The site on this target, a bulb-type lectin domain-containing protein from Pseudonocardiales, posed a mixed chemical problem: a binder had to cover a small nonpolar patch while accommodating the charged side chains and glycine-rich loop around it. The binder was a nanobody (VHH), numbered here sequentially along its chain, as is the target. All structures and binding effects below were inferred by computation, not observed in experiments.

Target sequence: MSDTVQSPGSLSGDQRIDSPDGQYHFGVLPDGNLAVGGPNGAEWDADIHDAPGARLDVQADGNLVLYKADGGVRWASNTSGVNAKLVMQDDRNIVLYNGDGAVLWSPNSYNK

Starting nanobody: EVQLVESGGGLVQAGGSLRLSCVASGITLGTHFMAWYRQPPGNERDWVATIIGSSTSYADSVKGRFTVSRDNAKNTLYLQMNSLEPEDTATYYCWDFDQAIWGQGTLVTVSS

Each variant was made from, and compared with, the best design so far, called the parent.

## Variant 1: S57->T and W95->T

Binder S57, in CDR2, hydrogen-bonded to target D31 and touched H49, while W95, in CDR3, lay against target P30. Together, S57->T and W95->T rendered the binder far less potent in the prediction. No reliable pose emerged. Losing the aromatic cover over P30 may have mattered, but the two effects could not be separated.

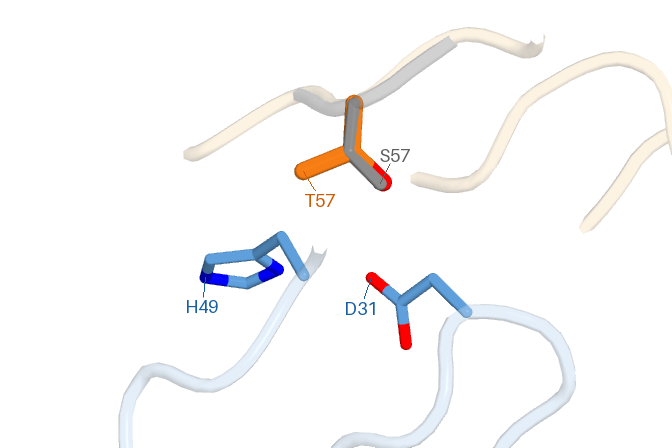
S57->T near target D31 and H49, with the variant laid onto the parent's pose (old side chain gray, new orange, target residues blue). Here and below, any dashes link polar atoms that lie close in one sampled model; only those that persist from model to model count as bonds in the text.

## Variant 2: S57->D

This time the serine touching target D31 and H49 was replaced alone. The S57->D mutant looked like a step backward in predicted binding. Its placement was uncertain, plausibly because a hydrogen-bond donor had given way to a carboxylate that would repel D31.

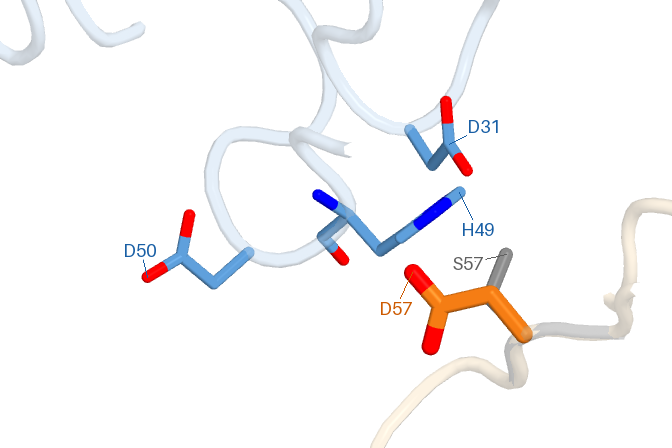
S57->D, overlaid on the parent's pose, with target D31, H49 and D50.

## Variant 3: F33->W

In CDR1, F33 rested on target L29, A35, V36 and A42. Once F33->W was made, the predicted interaction was undermined. The model could not settle on a complex, perhaps because the larger indole did not fit this patch.

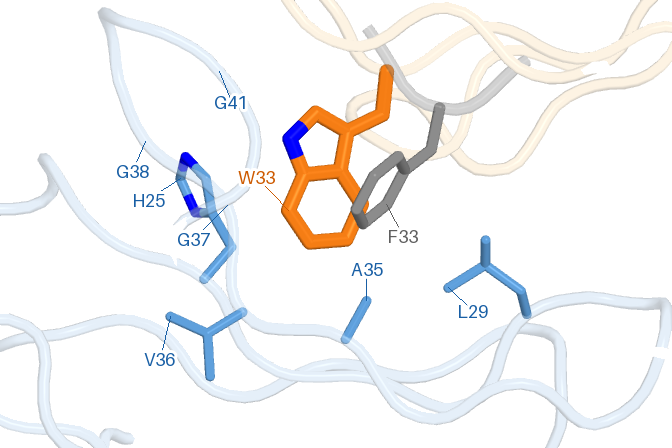
F33->W with target residues including L29, A35 and V36.

## Variant 4: A100->K

A100, in CDR3, only grazed target R16. Under A100->K, the modelled interaction was disfavoured. No dependable pose was found; placing a positive charge near the arginine was a possible cause.

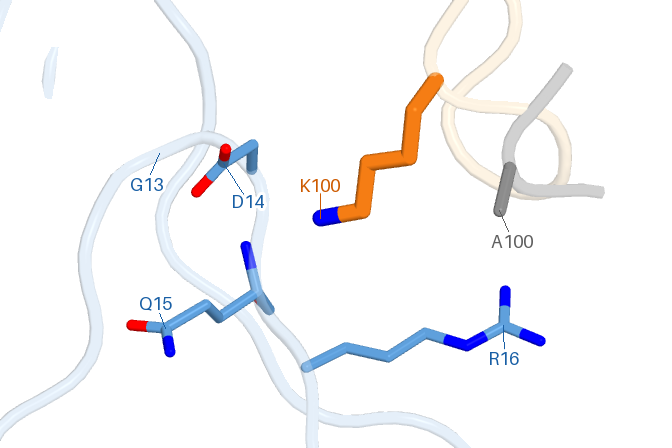
A100->K with target G13, D14, Q15 and R16.

## Variant 5: F97->K

F97, in CDR3, contacted target R16, H25, G27 and L29, and its backbone hydrogen-bonded to R16. With F97->K, predicted binding suffered badly. The binder could not be placed reliably. Lysine probably could not replace the ring's flat nonpolar surface, and it also brought a like charge toward R16.

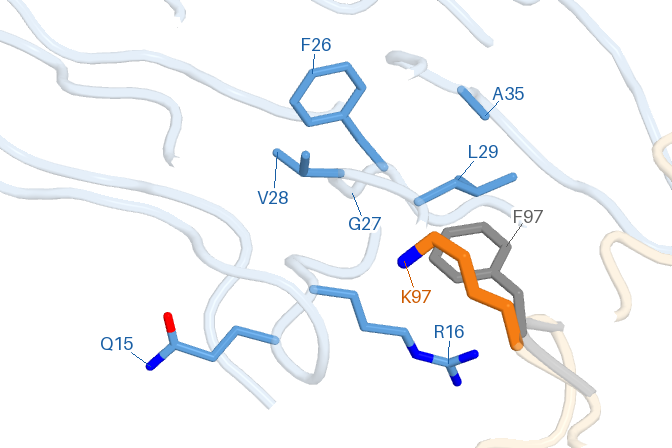
F97->K, overlaid on the parent's pose, with target residues including R16, G27 and L29.

## Variant 6: S55->T

S55, in CDR2, had no lasting contact with the target. S55->T rendered the binder more potent in the prediction, and this variant became the parent. T55 reached target H49, probably helped by its extra methyl group. Elsewhere, binder W95 gained contact with target L29, and binder D98 gained a contact with G41 and a hydrogen bond from its own backbone to H25. Binder T31 lost its bond to the target's A42 backbone.

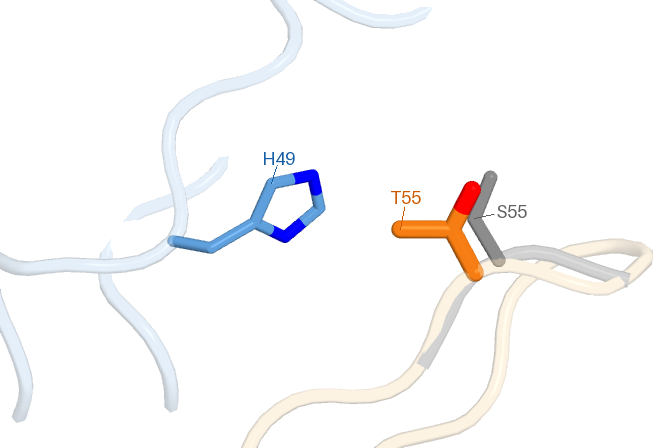
S55->T with target H49.

## Variant 7: T50->W and D98->T

T50, in CDR2, touched target D31. D98, in CDR3, bonded to target R16 and H25 through its backbone and to H25 through its side chain, and it touched G41. The double mutant looked like a large step backward in predicted binding. No credible pose remained. Crowding at D31 or lost hydrogen bonding from position 98 could each have contributed.

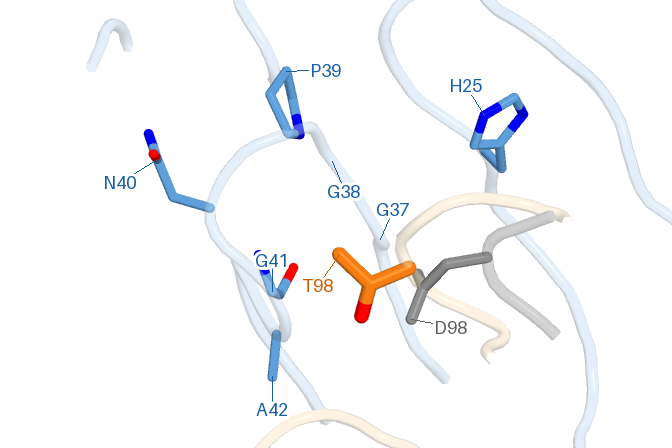
D98->T with target H25 and the stretch from G37 to A42.

## Variant 8: D98->K

Here the aspartate contacting target R16, H25 and G41 was changed alone. Once D98->K was made, the predicted interaction was severely undermined. The pose was unresolved, and a long cationic side chain seemed a poor match for a spot beside R16.

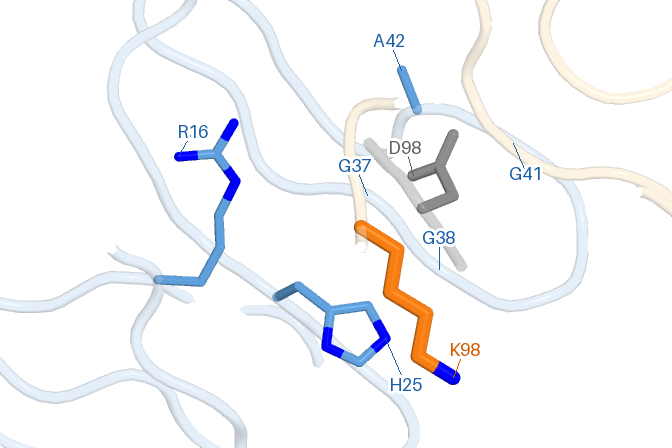
D98->K with target residues including R16, H25 and G41.

## Variant 9: S57->Y

In the current parent, S57 sat against target D31 and hydrogen-bonded to it. Under S57->Y, the modelled interaction was strongly disfavoured. No trustworthy complex formed. Tyrosine kept a hydroxyl, but its ring probably demanded too much room and carried that group beyond D31.

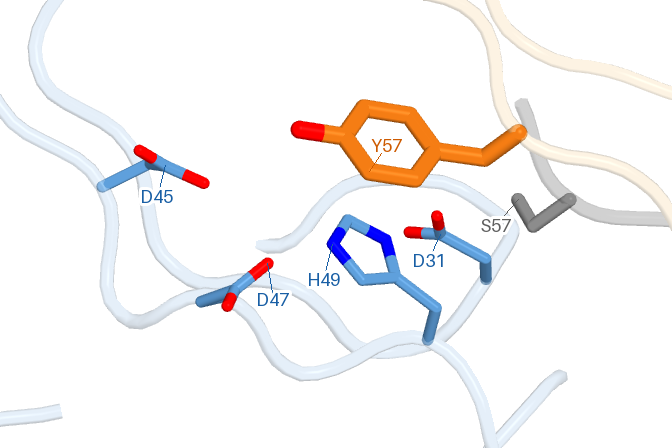
S57->Y with target D31, D45, D47 and H49.

## Variant 10: T28->I

T28, in CDR1, made no persistent target contact. With T28->I, predicted binding was essentially unaffected, and the parent was kept. The isoleucine also stayed clear of the target, which likely explained the indifference.

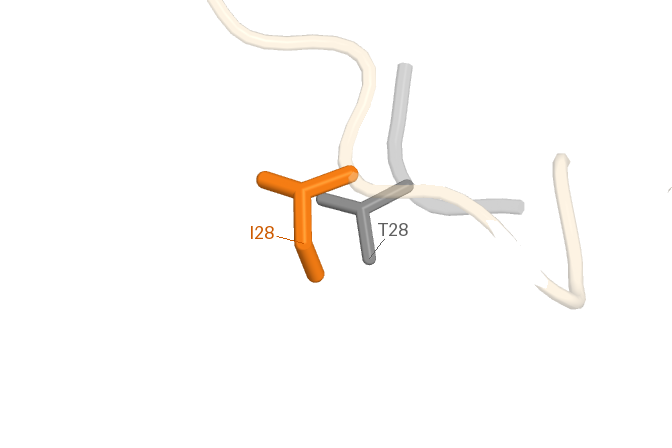
T28->I, with no target residue near enough to be drawn.

## Variant 11: T31->S

T31, in CDR1, hydrogen-bonded to the backbone of target N40. T31->S left the binder's predicted potency about the same and was not carried forward. Serine only brushed target N40, G41 and A42, suggesting that the threonine's bond had contributed little.

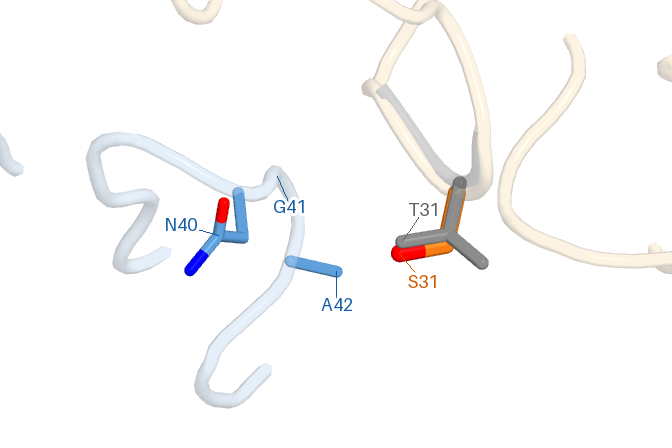
T31->S with target N40, G41 and A42.

## Variant 12: F33->L and D98->N

F33 now lay against target L29, A35, A42 and D45, while D98 still contacted R16, H25 and G41. This double mutant looked like an improvement in predicted binding and became the parent. L33 retained the contacts with L29 and A42. N98 kept the backbone bonds to R16 and H25, lost the G41 contact, and traded the side-chain bond to H25 for one to the target's G38 backbone. An amide can donate to a backbone carbonyl where a carboxylate cannot, which may have helped, though this variant isolated neither substitution.

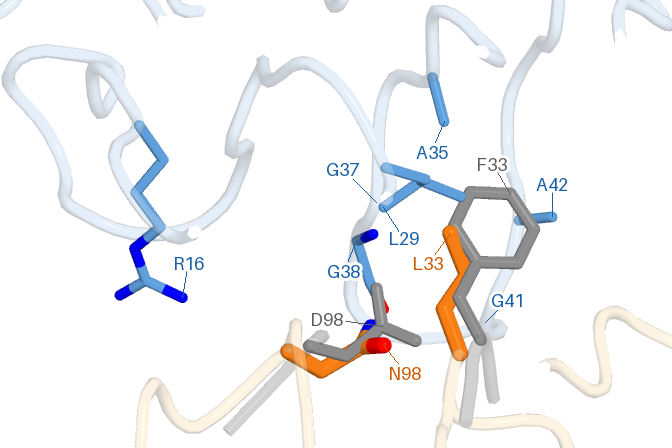
F33->L and D98->N with target residues including R16, L29, G38 and A42.

## Variant 13: T55->Y and F97->Q

T55 touched target H49. F97 spanned target R16, H25, F26, G27 and L29, with its backbone bonded to R16. Once T55->Y and F97->Q were made, the predicted interaction was greatly undermined. No convincing pose was obtained. Losing the ring at 97 was a likely cause, given the lysine result, but added bulk at 55 could also have hurt.

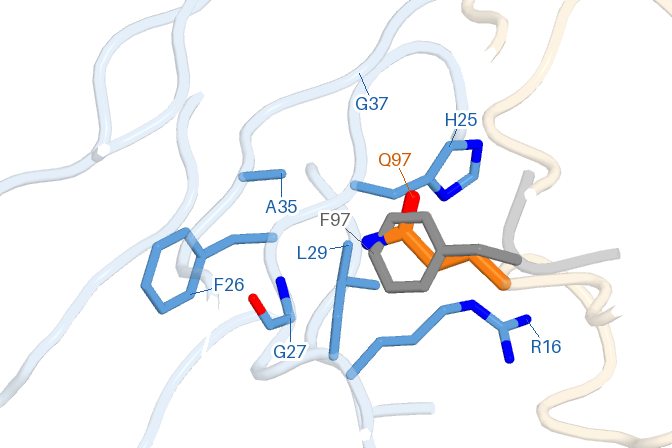
F97->Q with target residues including R16, H25, F26, G27 and L29.

## Variant 14: T31->N

Binder T31 still hydrogen-bonded to the backbone of target N40. Under T31->N, the modelled interaction was favoured, and the variant became the parent. N31 instead formed a backbone-to-backbone hydrogen bond with target A42. Since this bond did not use the new side chain, asparagine may have acted by letting CDR1 sit differently.

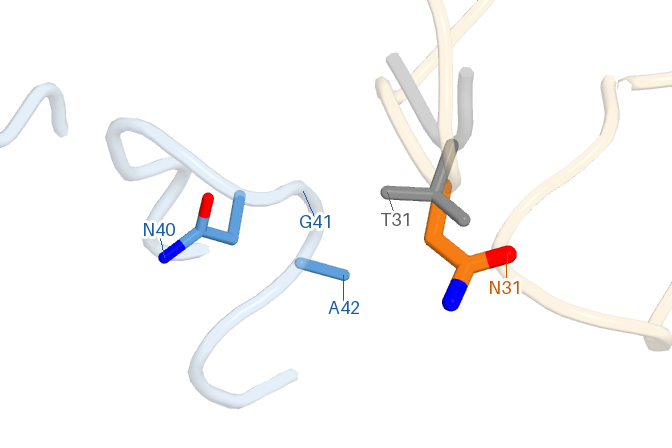
T31->N with target N40, G41 and A42.

## Variant 15: L33->P

L33 rested on target L29 and A42. With L33->P, predicted binding improved, and the substitution was carried forward. Proline kept both contacts. Binder H32 now touched target G41, binder F97 reached G37, and N31 bonded to the A42 backbone through its side chain instead of its backbone. The compact, rigid ring may have steadied CDR1 and allowed a closer fit.

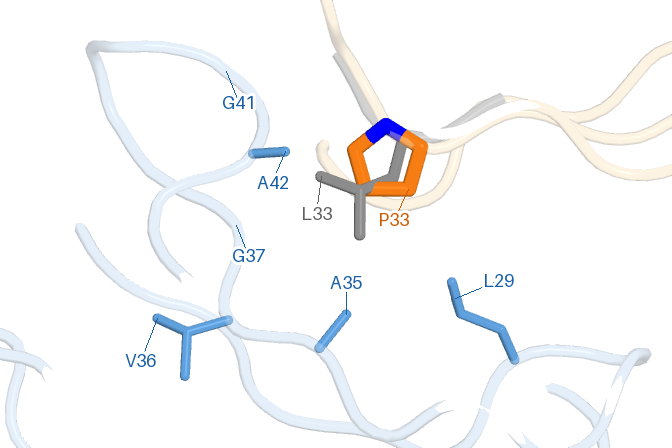
L33->P with target residues including L29, G41 and A42.

## Variant 16: N98->D

N98 bonded through its backbone to target R16 and H25, touched G37, and hydrogen-bonded to the backbones of G38 and G41. Reverting it by N98->D rendered the binder less potent in the prediction, so asparagine stayed. D98 kept the R16 bond and contact with H25 and G37, but lost the bonds to H25, G38 and G41. Binder F97 also lost contact with G37. This supported the inference that the target's loop preferred a hydrogen-bond donor here.

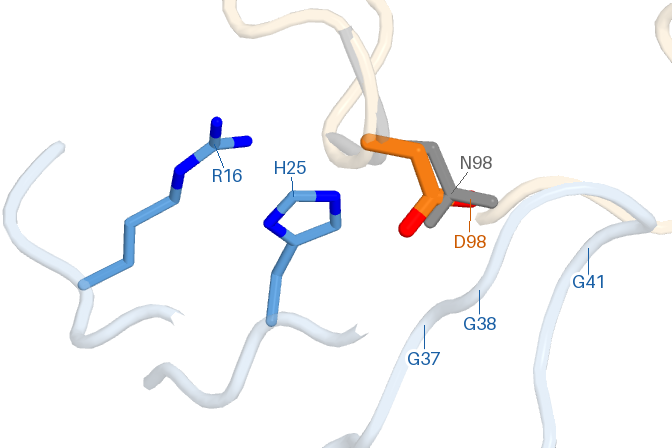
N98->D with target R16, H25, G37, G38 and G41.

## The final design and the target's preferences

The best design was variant 15, carrying T31->N, F33->P, S55->T and D98->N. It was predicted to bind far better than the start, with a confidently modelled interface.

Final nanobody: EVQLVESGGGLVQAGGSLRLSCVASGITLGNHPMAWYRQPPGNERDWVATIIGSTTSYADSVKGRFTVSRDNAKNTLYLQMNSLEPEDTATYYCWDFNQAIWGQGTLVTVSS

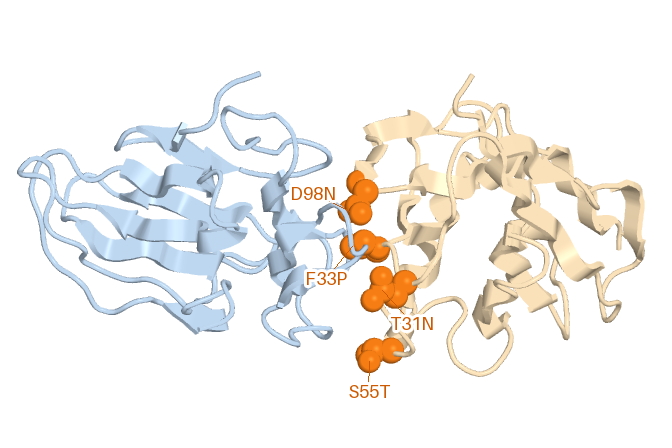
The whole final complex, with the target pale blue, the binder pale orange and side chains that differ from the start as orange spheres.

The predictions favoured an aromatic ring at binder position 97, spread over target R16, H25 to G27, L29 and G37, and a compact nonpolar residue at 33, with proline the best tried, against L29 and A42. Asparagine was preferred at 31 and 98, where it bonded to the backbone of the target's glycine-rich loop. In CDR2, small hydroxyl residues suited the site: serine at 57 for target D31 and threonine at 55 for H49. Binder Y37, W47 and W95 covered target P30, and T50 touched D31, though none of these was tested alone.

The predictions argued against lysine near target R16 (binder positions 97, 98 and 100), aspartate or tyrosine at 57, and tryptophan at 33. Overall, they favoured a close nonpolar fit over L29 and P30, edged by small, neutral hydrogen-bond donors.